# Minibinder swaps against a Vibrio HPt domain-containing protein

The target is an HPt domain-containing protein from Vibrio.

Target sequence: MVEIKSFKPGRVAEMVGEENVEEILKGYLISVSDVLKDLRTCWLEKNVEQVRVYSHRIKSSTRLIGADDLADDFQQIESDTESANINICDDMARLTGIEVKCNDLKAEIESYLNSTTH

Starting binder: SKYDYYLLKVPAGDDILYLLIAIDKKTKLMILLSIFDEDGDLVFEFEYAKAVKVPPSFRKILNEHPERVYPVNKGNLTKEEVLKIIN

All structures and outcomes here are computed from models of the binding interface, not measured.

## Trial 1: K74N

The binder swap K74N is predicted to be harmless. Position 74 lies in a loop, and neither lysine nor asparagine keeps up any contact with the target, which probably explains why losing the charge matters so little. The starting binder remains the working design.

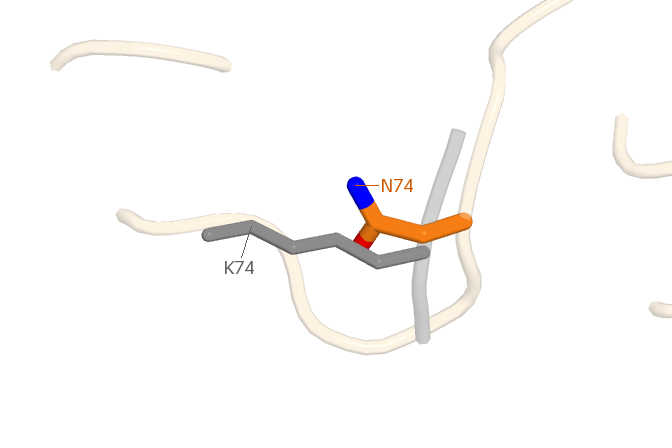
K74N, with the old side chain in gray and the new one in orange; target residues, blue in close-ups, are too distant to be drawn here. These views use one predicted model apiece and draw its polar contacts as dashes; the description keeps to bonds found in a majority of the models.

## Trial 2: V10L

V10L, in the binder's first strand, is predicted to be neutral. Valine rests against target M15, whereas the longer leucine only grazes it. Binder L32 gains contact with target V16, and binder F46 with target N20 and I24, but binder Y48 loses its hydrogen bond to target N20 and binder F58 leaves target V16. These shifts seem to cancel, and the working design keeps V10.

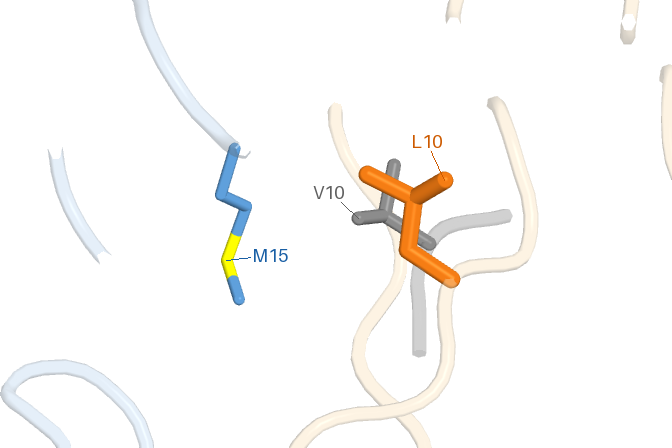
V10L beside target M15.

## Trial 3: L17W

The prediction for L17W is no real change. Leucine on the second strand lies against target M15 and L64, and tryptophan reaches target R63 as well. Binder A12 also meets target M15 and binder D14 moves away from the like charge of target D72, but binder D15 loses its salt bridge to target K59. There appears to be room for a large ring but no net benefit, so L17 stays.

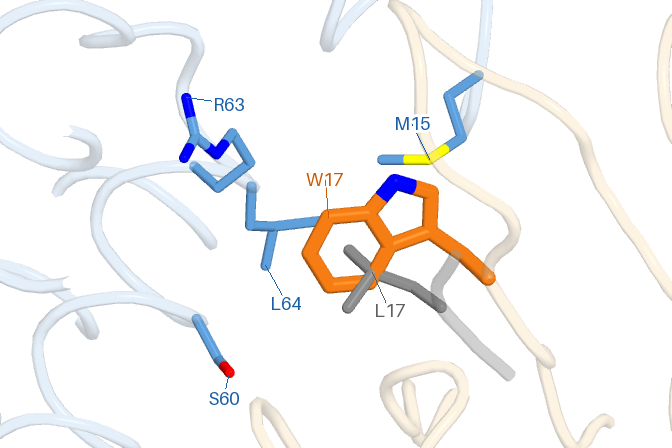
L17W with target M15, S60, R63 and L64.

## Trial 4: L19F/I35H

Together, L19F/I35H are predicted to be very harmful. Beforehand, L19 on the second strand skims target M15 and V16, and I35 on the third sits against target L64. Afterward the binder cannot be placed reliably on the target, leaving no new contacts to interpret. A polar histidine may suit the hydrophobic patch poorly, or phenylalanine may crowd it, but this trial cannot separate the two. Neither swap is kept.

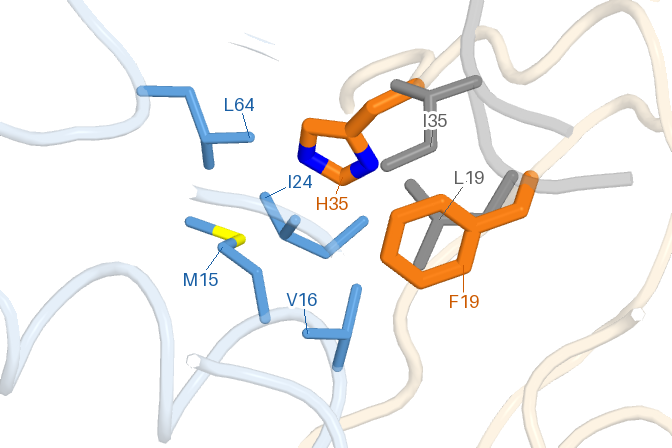
L19F/I35H with target M15, V16, I24 and L64.

## Trial 5: F46W

F46W comes out as harmless in the prediction. The loop phenylalanine leans on target E23, and the broader tryptophan also covers target I24. The added nonpolar contact brings no clear advantage, and the working design retains F46.

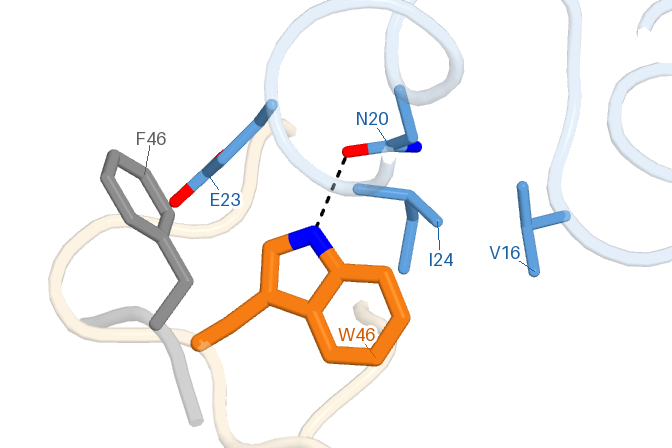
F46W with target V16, N20, E23 and I24.

## Trial 6: I35A

I35A is predicted to be very harmful. Isoleucine reaches from the third strand to target L64, while alanine makes no lasting contact with the target. Binder L17 also loses target M15, and the salt bridge from binder D15 to target K59 breaks. New contacts from binder F44 to target L64 and binder Y48 to target E23 do not compensate, nor does the parting of binder D14 from target D72. The likely lesson is that position 35 needs enough hydrophobic bulk to seat the sheet against the target helix. I35 stays.

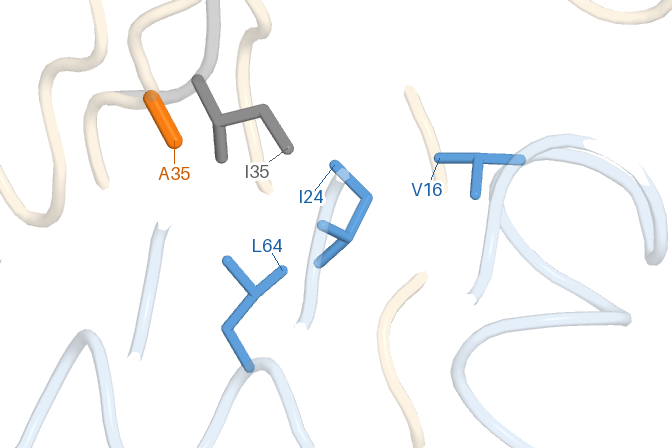
I35A with target V16, I24 and L64.

## Trial 7: D14K/S57E

The pair D14K/S57E is predicted to be helpful. Binder D14, in a loop, holds a negative charge close to the equally negative target D72, whereas lysine lies against that residue and forms a salt bridge with it. In the binder's first helix, S57 only brushes target E14 through G17, while glutamate settles against target E14. Turning repulsion into attraction is the more obvious explanation, though neither swap is tested alone. Both enter the working design.

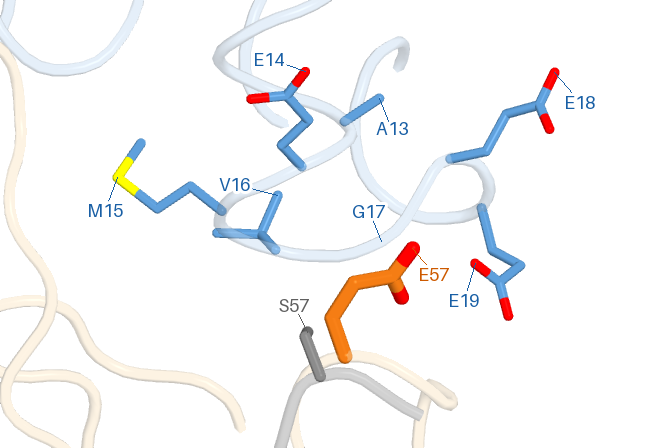
S57E with target residues A13 through E19.

## Trial 8: L33S

L33S is predicted to make little difference. Leucine on the third strand touches target N20, and the small serine has no stable partner. Binder L32 and F46 pick up target V16, and F46 also meets target N20, perhaps covering the loss. Meanwhile, binder V10, Y48 and E57 lose their links to target M15, N20 and E14, respectively. The working design keeps L33.

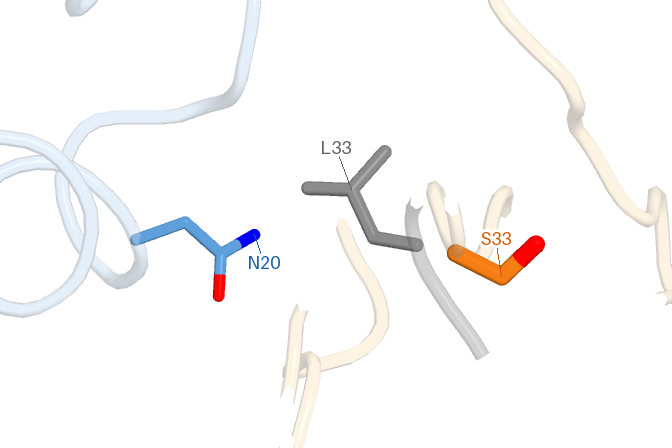
L33S beside target N20.

## Trial 9: V10I

The swap V10I is predicted to be harmless. Both of these branched side chains rest on target M15 from the first strand, and the extra carbon of isoleucine finds no new partner. Valine stays.

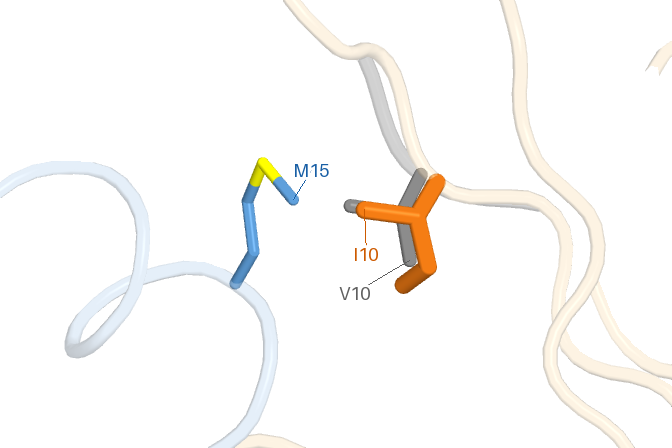
V10I beside target M15.

## Trial 10: F58V

F58V, in the binder's first helix, is predicted to be helpful. Phenylalanine presses against target V16, whereas valine makes only glancing contact with target E14 and M15. The gains lie elsewhere: binder L19 meets target M15, binder L32 meets target V16, and binder F46 meets target N20. Binder Y48 loses its hydrogen bond to target N20, and binder D39 and E57 lose their packing against target H56 and E14, respectively.

Removing the bulky ring may let neighboring side chains settle closer to the target, so a swap is worth judging by its surroundings as well as its own contacts. F58V joins the working design.

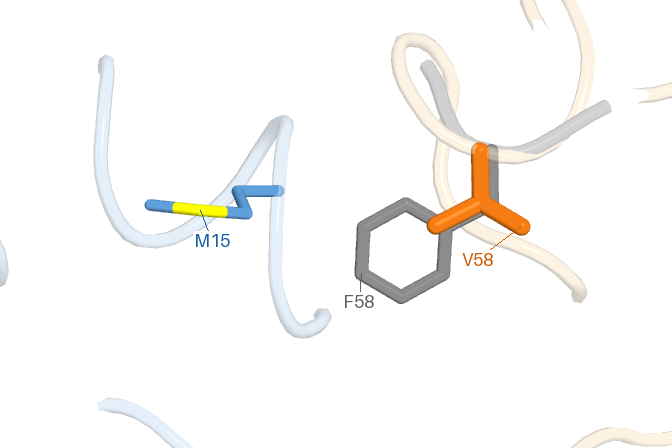
F58V near target M15, with the old binder laid onto the new pose.

## Trial 11: D39E

No appreciable change is predicted for D39E. Either acid in this loop forms a hydrogen bond with target H56. The longer glutamate also lies against that histidine, and binder E38 gains a salt bridge to target K59, but the new side chain comes near the negative charge of target E78. That repulsion may offset the gains, and D39 stays.

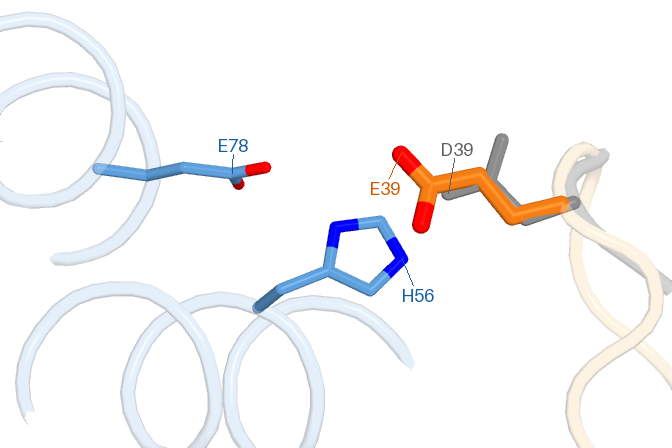
D39E with target H56 and E78.

## Trial 12: G13F

G13F is predicted to be neutral. The loop glycine has only marginal contact with target R11, R63 and D68, while phenylalanine lies against the last two. These charged residues may offer a nonpolar ring little reward. The working design keeps glycine.

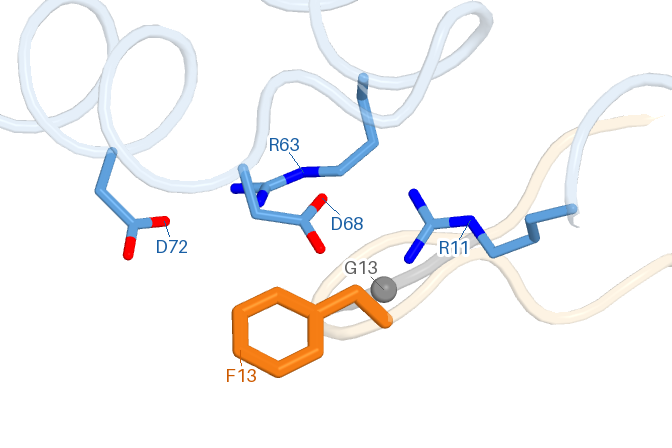
G13F with target R11, R63, D68 and D72.

## Trial 13: L32P

The prediction for L32P is a helpful change. Leucine on the third strand contacts target V16, and proline contacts both V16 and N20. Binder M30 and F46 also close in on target V16, and binder Y48 gains a backbone hydrogen bond with target E23. In exchange, binder D37 loses its packing against target S60, and binder K50 gives up a hydrogen bond to the backbone of target E19 and a salt bridge to target E23.

Proline often disrupts strands because it lacks a backbone NH. Here its compact, rigid ring may instead favor a local shape that fits around target V16. L32P is carried into the working design.

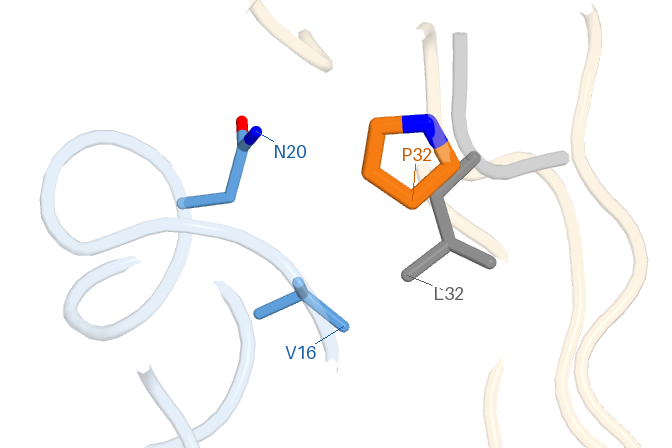
L32P with target V16 and N20.

## Trial 14: F46Y

F46Y is predicted to be harmless. Binder F46 now spans target V16, N20, E23 and I24. Tyrosine preserves all of this and adds a hydrogen bond to the backbone of target N20, while binder P55 loses contact with target E14. A new hydrogen bond often just replaces one to water, which may be why nothing is gained. F46 stays.

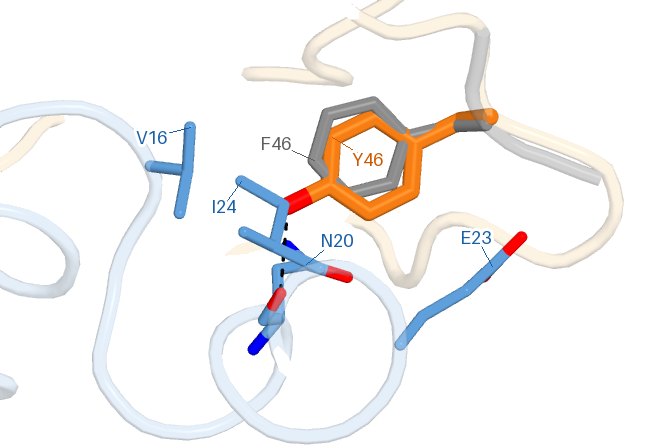
F46Y with target V16, N20, E23 and I24.

## Trial 15: G13Y

With G13Y, the predicted effect is neutral. Glycine scarcely reaches target R11 and D68, whereas tyrosine rests on target R63 and D68, as phenylalanine does. Covering this charged surface with a ring seems to add little, with or without a hydroxyl, and the swap is not kept.

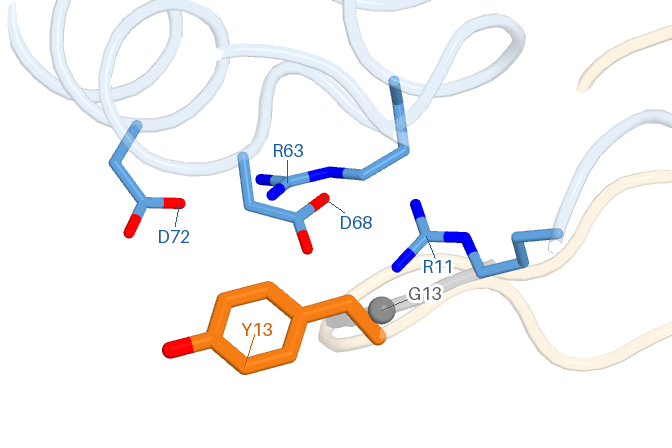
G13Y with target R11, R63, D68 and D72.

## Trial 16: V58L

V58L is predicted to be harmless. Valine and leucine both just graze target E14 and M15. This suggests that the benefit at binder position 58 comes from shedding the aromatic ring more than from any special fit of valine. The working design keeps V58.

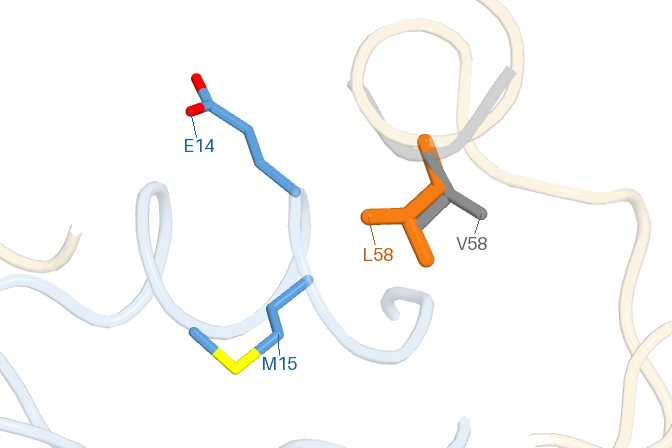
V58L with target E14 and M15.

## Trial 17: D39N

D39N leaves the prediction essentially unchanged. Asparagine keeps the loop's hydrogen bond to target H56, and binder E38 gains a salt bridge to target K59. Since aspartate, glutamate and asparagine fare alike, a negative charge appears unnecessary here. D39 stays.

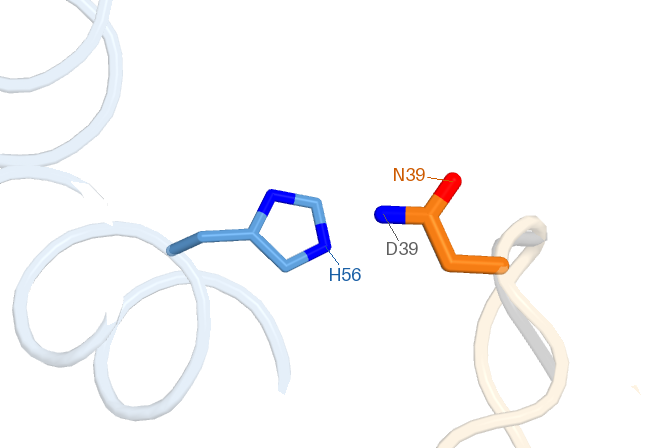
D39N beside target H56.

## The resulting design

The best design overall carries D14K/L32P/S57E/F58V, which together are predicted to be very helpful relative to the starting binder, and its interface is modelled with confidence.

Final binder: SKYDYYLLKVPAGKDILYLLIAIDKKTKLMIPLSIFDEDGDLVFEFEYAKAVKVPPEVRKILNEHPERVYPVNKGNLTKEEVLKIIN

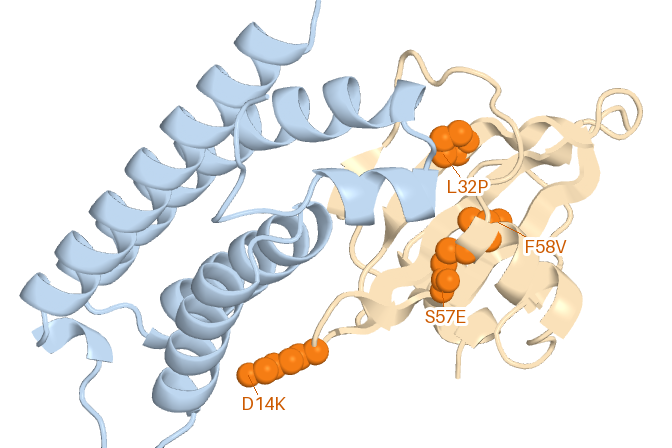
The whole final complex, with the target in pale blue, the binder in pale orange and the side chains that differ from the start as orange spheres.

## What this target wants from a binder

The predictions favor a hydrophobic sheet face against target L64, supplied by binder L17, I35 and V43. Position 35 has the strongest evidence and appears to need a bulky aliphatic side chain, while position 17 accepts leucine or tryptophan.

Around target M15, V16 and N20, they favor close fit over size, with proline at binder position 32 and valine or leucine in place of phenylalanine at 58. Binder V10, L19, M30 and P55 add nonpolar contacts there. Binder F44 and F46 cover target E23 and I24, and phenylalanine, tyrosine and tryptophan serve about equally at 46.

At the polar edge, the favored design pairs binder K14 with target D72, although that lysine is only tested alongside S57E. Binder D15 complements target K59 and R63, binder D37 hydrogen-bonds to target H56 and S60, and either an acid or an amide at binder position 39 can partner target H56.

Aromatic rings at binder position 13 add contact without predicted benefit. Above all, the predictions argue against cutting binder I35 down to alanine or introducing the pair L19F/I35H.